Scientist: A tryptophan sits amid the many acidic residues of this site on a DUF7832 domain-containing protein.

The target is: MTYDDAGWHSDTIAELGLPEEAAATHIGMFYAWARARGLASGTHLEHGVDGEVPDESLPLLDERTLTPGAYLDEYLDGQLDPSFFTAEGCAFVEAEYDAYLEAYERIPAVTSGENMYAAPDTWLLYNAVEPVLDELYAAWRDRR

The starting minibinder, where every swap is made, is: VLEFLEGMSPESIERGYRRFLRALRYRSARRLSPAELFGAFLSVVARRYYERRARRRRRRRAR

Predicted structure:
Amino acid sequence: MTYDDAGWHSDTIAELGLPEEAAATHIGMFYAWARARGLASGTHLEHGVDGEVPDESLPLLDERTLTPGAYLDEYLDGQLDPSFFTAEGCAFVEAEYDAYLEAYERIPAVTSGENMYAAPDTWLLYNAVEPVLDELYAAWRDRR
Amino acid sequence: VLEFLEGMSPESIERGYRRFLRALRYRSARRLSPAELFGAFLSVVARRYYERRARRRRRRRAR
Repeated sequence: MTYDDAGWHSDTIAELGLPEEAAATHIGMFYAWARARGLASGTHLEHGVDGEVPDESLPLLDERTLTPGAYLDEYLDGQLDPSFFTAEGCAFVEAEYDAYLEAYERIPAVTSGENMYAAPDTWLLYNAVEPVLDELYAAWRDRR
Repeated sequence: VLEFLEGMSPESIERGYRRFLRALRYRSARRLSPAELFGAFLSVVARRYYERRARRRRRRRAR
């Protein structure tokens, strides 16, 4: 079972009158952060499950050519799968993803919208998300 | 065992269901029973599984 999936949000997105890709924004922000902190595994990109995502897609994210939500949607099938993470990454996601969702909704750039899904999929938003996740990660490491 | 649930633990299903329910909190037009909500969740899980399977098959054929 994936940790999160854009499809779980689709009916809500449609009811709010938002485009389908709005479901992936908060998920992509988490993945991009985990990637930047060495918590994401590259193994799924080499071998995949019957539909490998090539390693060459990673520069699109690492070099900020695509936004985090767009990358997740296009190359990770709109999901946050356990296979995307190192052992430490999995432990952190399993412990703190719900805390991330609560913190994400309180970010001023997210709160200024009518709902969490209205937040734009931009690297500007990522820069606001990054310190929030850094704080959660540091606190989690101190408790374990 | 349903194909789209193979290899899934009860704990992982419950975790996904909780997050699915969290996504629905913005919807106020209708109240669903617990059974209807769980059925809706499983329907979404199945749809995503088969969509991914079909997309992977297309990519393999294109290679």

How do they meet?

Colleague: Both binder helices lie against that tryptophan, Trp8, while binder arginines pair with the surrounding aspartates and glutamates. All structures and outcomes here are computed, not measured. Each mutant is compared with the baseline, the best design so far.

Scientist: With Arg19 to Tyr, in the first helix, is binding tighter or looser?

Colleague: Looser, by prediction. Arginine touches the target's Trp8 and Tyr97, hydrogen-bonds to its Tyr3 backbone and forms a salt bridge with its Asp98. Tyrosine adds packing against target Asp4 and Leu101, but loses the backbone bond and offers Asp98 only a hydrogen bond. The rigid ring may fit awkwardly.

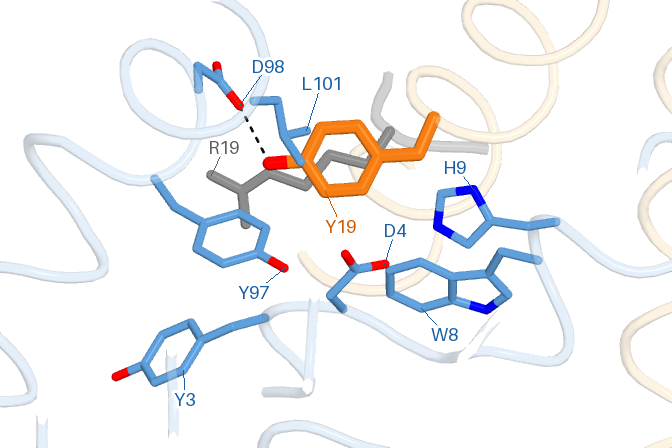
Arg19 to Tyr, with the old side chain gray, the new one orange, and target residues including Trp8, Tyr97 and Asp98 blue. Throughout, dashed lines are the polar contacts of just the one model drawn; the text counts only contacts that most of the models share.

Scientist: Do Phe20 to Met and Arg56 to Ile together do anything to binding?

Colleague: Yes, they weaken predicted binding greatly, leaving no reliable pose. Phe20 rests on the target's Trp8, while Arg56, in the second helix, has no steady partner. Lost aromatic packing is a plausible cause, though neither swap is isolated.

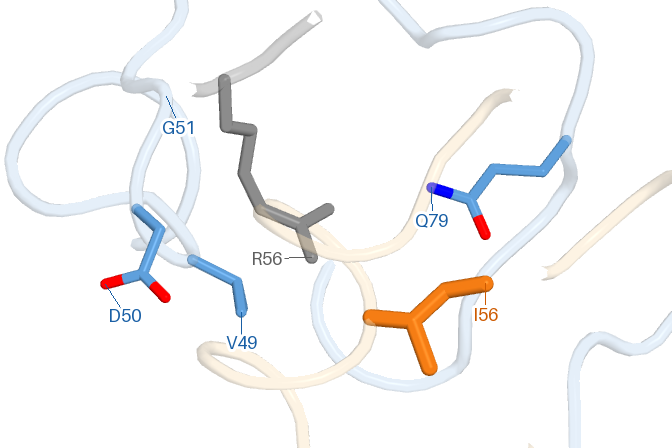
Arg56 to Ile, overlaid on the baseline pose near target Val49, Asp50 and Gln79.

Scientist: Suppose the baseline acquires Arg22 to Ala and Arg56 to Val. Which way does binding move?

Colleague: Downward, the predictions say. Arg22 lies against the target's Leu101 and pairs with its Glu105, and the short alanine keeps neither contact. Position 56 has no lasting contact either way, so I suspect the loss at 22.

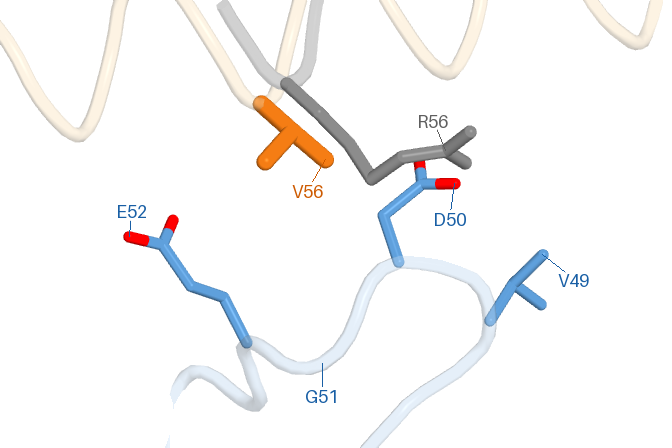
Arg56 to Val near target Val49, Asp50 and Glu52.

Scientist: Is binding worse or better with Arg15 to Asn plus Arg27 to Leu?

Colleague: Far worse in the model, with no dependable placement. Arg15 has no steady partner, but Arg27, in the loop between the helices, forms salt bridges with the target's Asp11 and Glu15. Leucine cannot balance those charges, which may contribute.

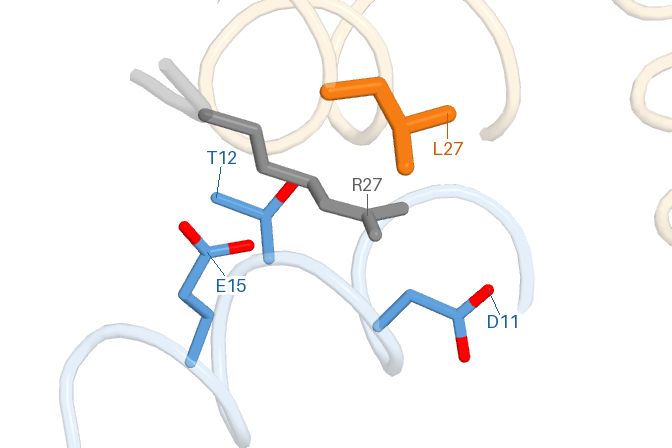
Arg27 to Leu, overlaid on the baseline pose beside target Asp11, Thr12 and Glu15.

Scientist: If I drop the mutant with Ala23 to Leu and Arg25 to His, do I miss a better binder?

Colleague: No, predicted binding falls sharply and the pose becomes uncertain. Ala23 sits against the target's His9, its backbone bonded to target Thr12, and Arg25 pairs with target Glu105. Leucine may crowd a close fit, and mostly uncharged histidine may lose the pairing. Either could matter.

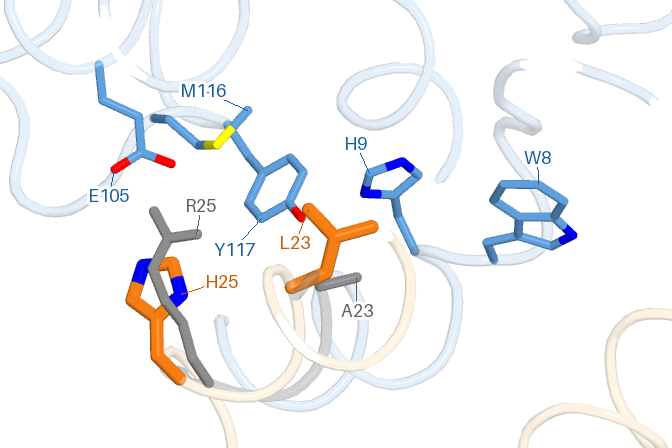
Ala23 to Leu and Arg25 to His, with target Trp8, His9 and Glu105.

Scientist: Does Met8 to Glu with Arg63 to Asn strengthen binding?

Colleague: Yes, in the prediction, and both swaps enter the baseline. Met8, in the loop before the first helix, touches the target's Met1. Glutamate keeps that contact and adds a hydrogen bond to the same residue's backbone. That may be the gain, since the binder's terminal position 63 stays unengaged.

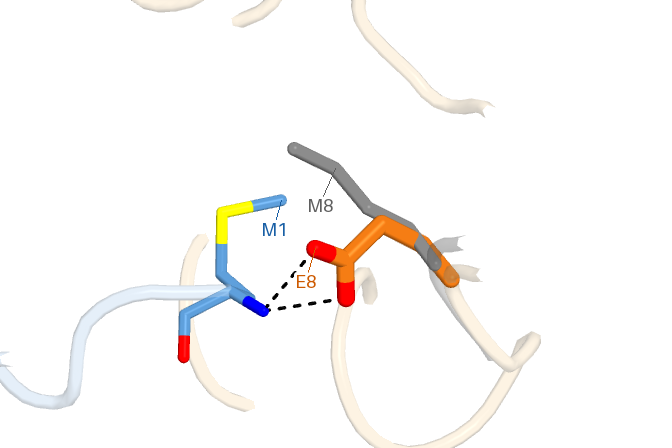
Met8 to Glu beside target Met1.

Scientist: Is the Arg19 to Val mutant tighter or looser than that baseline?

Colleague: Tighter, as modelled, so valine is kept. It gives up arginine's bonds to the target's Tyr3 and Asp98, but nestles among its Asp4, Trp8, Tyr97 and Leu101. Binder Tyr26 also gains a hydrogen bond to target Glu105. Tyrosine at 19 reaches the same neighbours as valine yet fares poorly, so I infer that this largely hydrophobic patch prefers something compact.

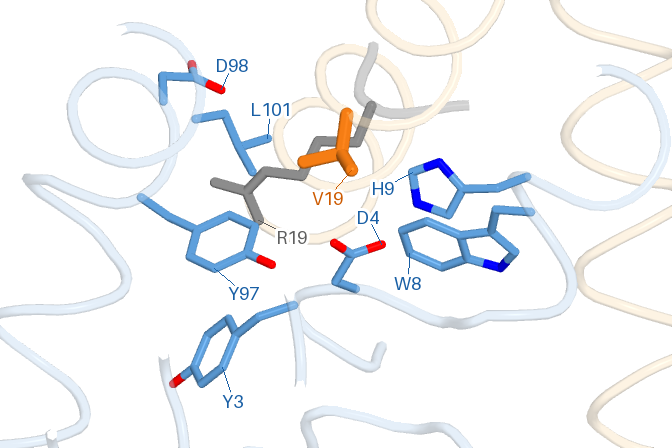
Arg19 to Val among target Asp4, Trp8, Tyr97 and Leu101.

Scientist: Does Ala29 to Ser do anything at all?

Colleague: Not really, it's predicted to be neutral, and alanine stays. Neither residue holds the target from this loop position. The target's Asp98 trades binder Arg18 for Arg22 as its partner.

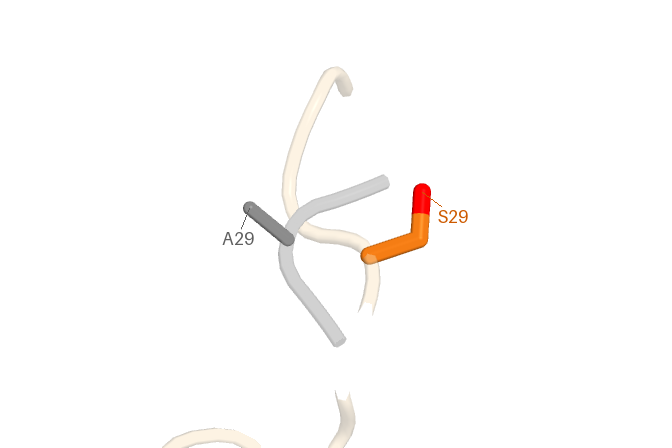
Ala29 to Ser, with no target residue close enough to draw.

Scientist: If we add Arg22 to Phe and Leu24 to Val, where does binding go?

Colleague: Upward, by prediction, and both are carried forward. Phenylalanine sacrifices the salt bridge but spreads across the target's Leu101, Glu102, Glu105 and Met116. Even glutamates offer a ring some carbon surface. Position 24 only grazes target Thr12 before and after, so the ring is the likelier contributor, though that isn't isolated.

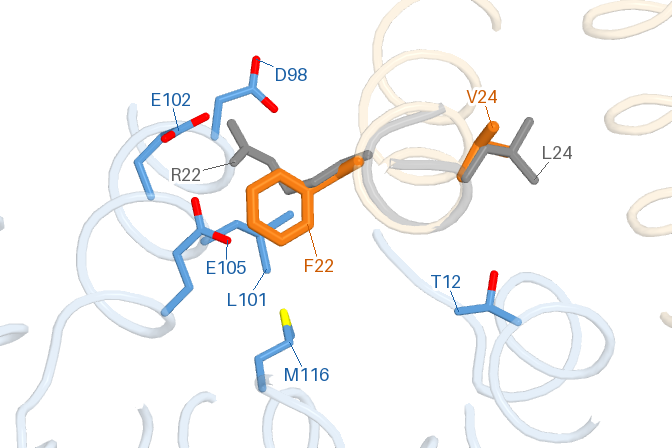
Arg22 to Phe and Leu24 to Val, with target Thr12, Leu101, Glu105 and Met116.

Scientist: Is binding worse or better with Ser12 to Ala and Arg59 to Glu?

Colleague: Neither, computed binding is about the same, so the baseline stands. Either residue at 12 just brushes the target's Met1. Arg59 pairs with target Asp77 in the starting design but not in this baseline, so reversing its charge breaks no steady contact.

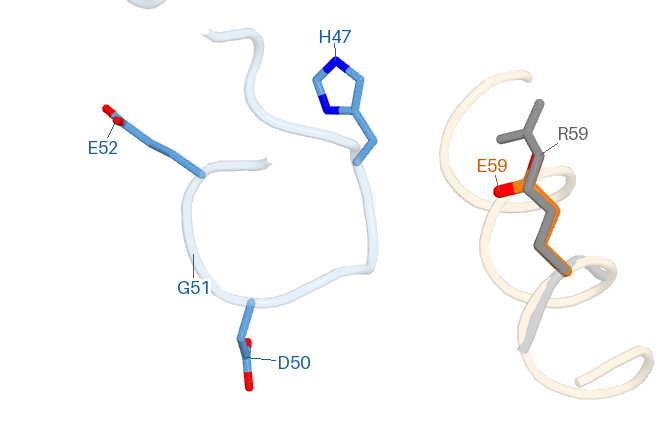
Arg59 to Glu near target His47, Asp50 and Glu52.

Scientist: Would skipping Arg18 to Tyr with Val19 to Tyr mean missing a better binder?

Colleague: No, modelled binding declines steeply. At 18, the salt bridge to the target's Asp98 becomes simple packing. Tyr19 bonds to that aspartate's backbone but loses target Asp4, and binder Arg52 loses its bridge to target Asp77. Bulk at 19 and lost charge pairing may both hurt.

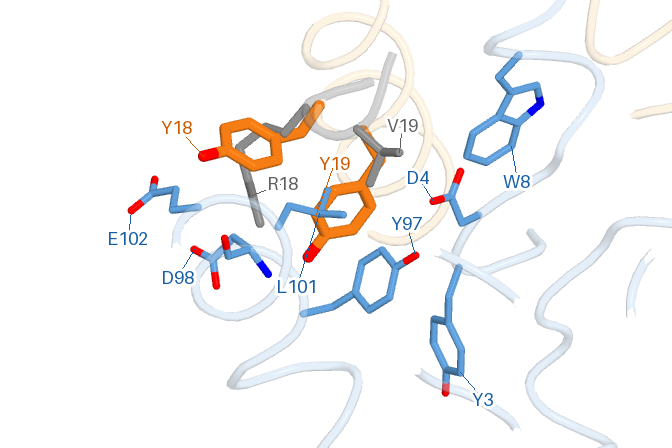
Arg18 to Tyr and Val19 to Tyr, with target Trp8, Tyr97 and Asp98.

Scientist: Does Val19 to Leu with Arg25 to Lys strengthen binding?

Colleague: No, it's expected to weaken. Lysine preserves the bridge to the target's Glu105, but position 19 loses target Trp8, as do binder Phe20 and Phe41. Leucine's extra length may disturb the packing around that tryptophan.

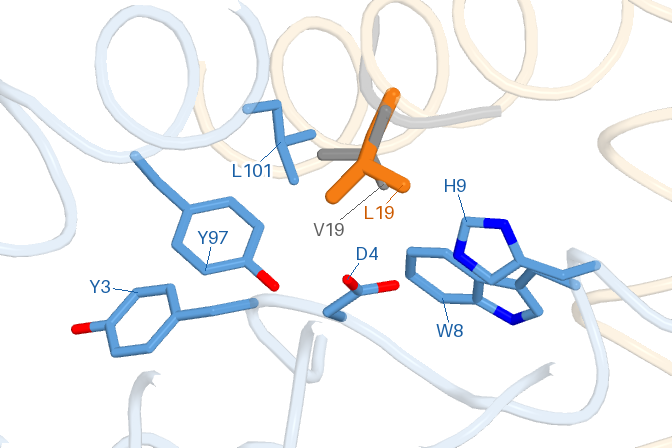
Val19 to Leu among target Asp4, Trp8, Tyr97 and Leu101.

Scientist: Is the mutant with Arg52 to Leu and Arg56 to Tyr tighter or looser?

Colleague: Much looser in the prediction, without a trustworthy pose. From the second helix, Arg52 bridges to the target's Asp5 and Asp77 and touches its Gln79, while Arg56 has no regular partner. Removing both charges may leave this acidic patch poorly matched.

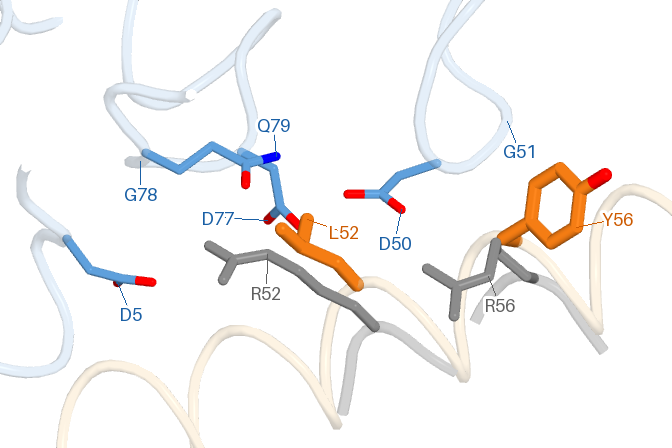
Arg52 to Leu and Arg56 to Tyr, overlaid on the baseline pose near target Asp5, Asp77 and Gln79.

Scientist: Does Arg59 to Tyr affect binding?

Colleague: Not appreciably in the model, so it isn't kept. Neither side chain settles against the target from this far end of the second helix.

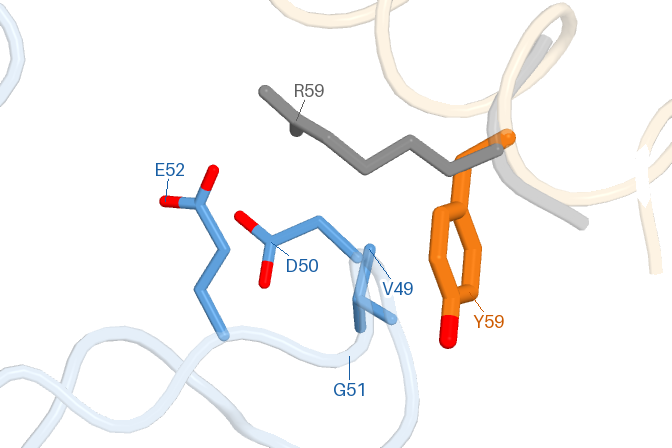
Arg59 to Tyr near target Val49, Asp50 and Glu52.

Scientist: Imagine Tyr26 to Trp. Which direction does binding take?

Colleague: Predicted binding stays roughly flat, and tyrosine remains. At the end of the first helix, both rings lie against the target's Asn115, Met116 and Tyr117. Tryptophan replaces the hydrogen bond to target Glu105 with packing, apparently an even trade.

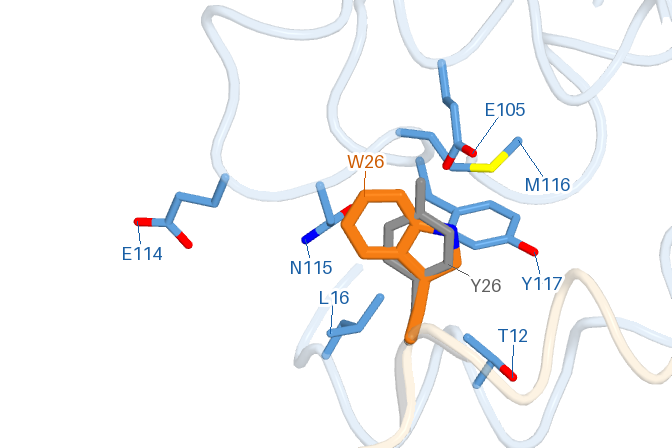
Tyr26 to Trp beside target Glu105, Asn115, Met116 and Tyr117.

Scientist: Is binding worse or better with Arg52 to Leu alone?

Colleague: Neither, by prediction, so the baseline holds. Leucine touches the target's Asp77 and Gln79 without salt bridges, but binder Arg56 and Arg59 now pair with that aspartate. Such compensation could explain why this swap is tolerated alone but costly when Arg56 goes too.

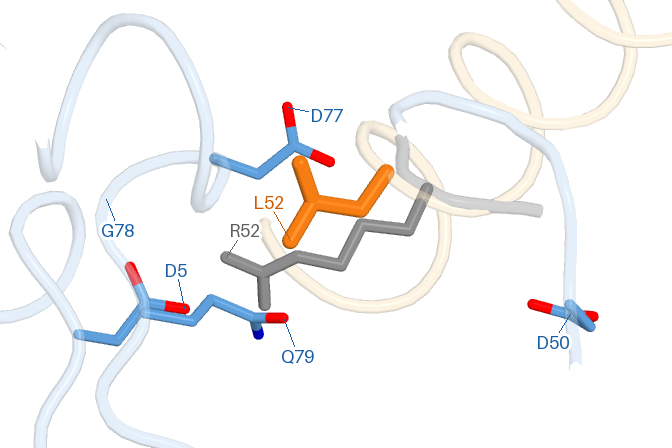
Arg52 to Leu near target Asp5, Asp77 and Gln79.

Scientist: If I leave out Arg25 to Tyr with Arg52 to Asn, do I miss an improvement?

Colleague: No, computed binding declines. Position 25 loses the target's Glu105, and Asn52 retains only its contact with target Gln79, although binder Arg59 picks up target Asp77. Binder Phe20 also leaves target Trp8. Since Arg52 can be replaced, the loss at 25 may matter, but asparagine needn't behave like leucine.

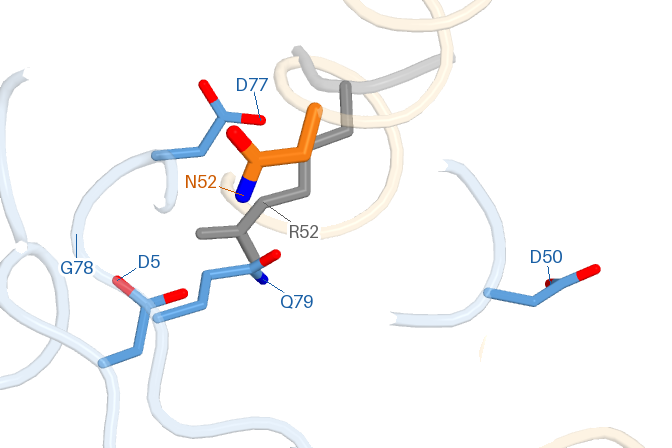
Arg52 to Asn near target Asp5, Asp77 and Gln79.

Scientist: Which design comes out best overall?

Colleague: The one carrying Met8 to Glu, Arg19 to Val, Arg22 to Phe, Leu24 to Val and Arg63 to Asn. It is predicted to bind far better than the start, with a confidently modelled interface.

Its sequence is: VLEFLEGESPESIERGYRVFLFAVRYRSARRLSPAELFGAFLSVVARRYYERRARRRRRRRAN

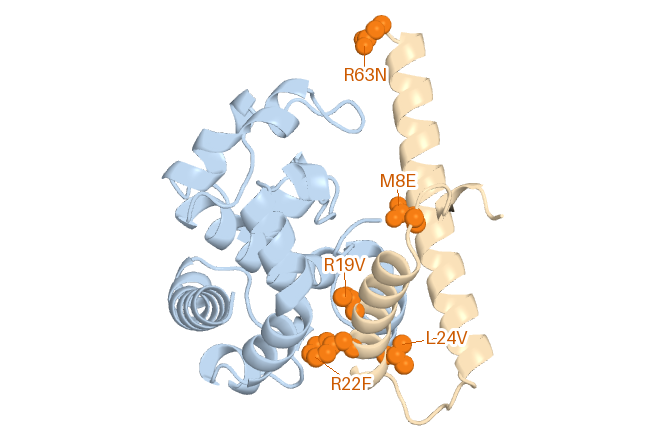
The final complex, with the target pale blue, the binder pale orange and side chains that differ from the start as orange spheres.

Scientist: So what does this target want from a binder?

Colleague: The predictions favor a snug hydrophobic centre bordered by positive charge. Around the target's Trp8, that means compact Val19 alongside binder Phe20, Phe41, Val44 and Val45. They also favor phenylalanine at 22 and tyrosine or tryptophan at 26, both against target Met116, with small Ala23 against target His9 and Glu8 bonding to target Met1.

At the border, binder Arg18, Arg25 and Arg27 meet the target's Asp98, Glu105 and Glu15 respectively, while binder Arg48, Arg52 and Arg55 cover its Asp5 and Asp77 patch.

The predictions argue against larger residues at 19 or 23, losing the ring at 20, trimming 22 to alanine, and removing a border charge with no neighbour to take over. Much of that rests on paired swaps, so the preference for valine at 19 is the best isolated lesson.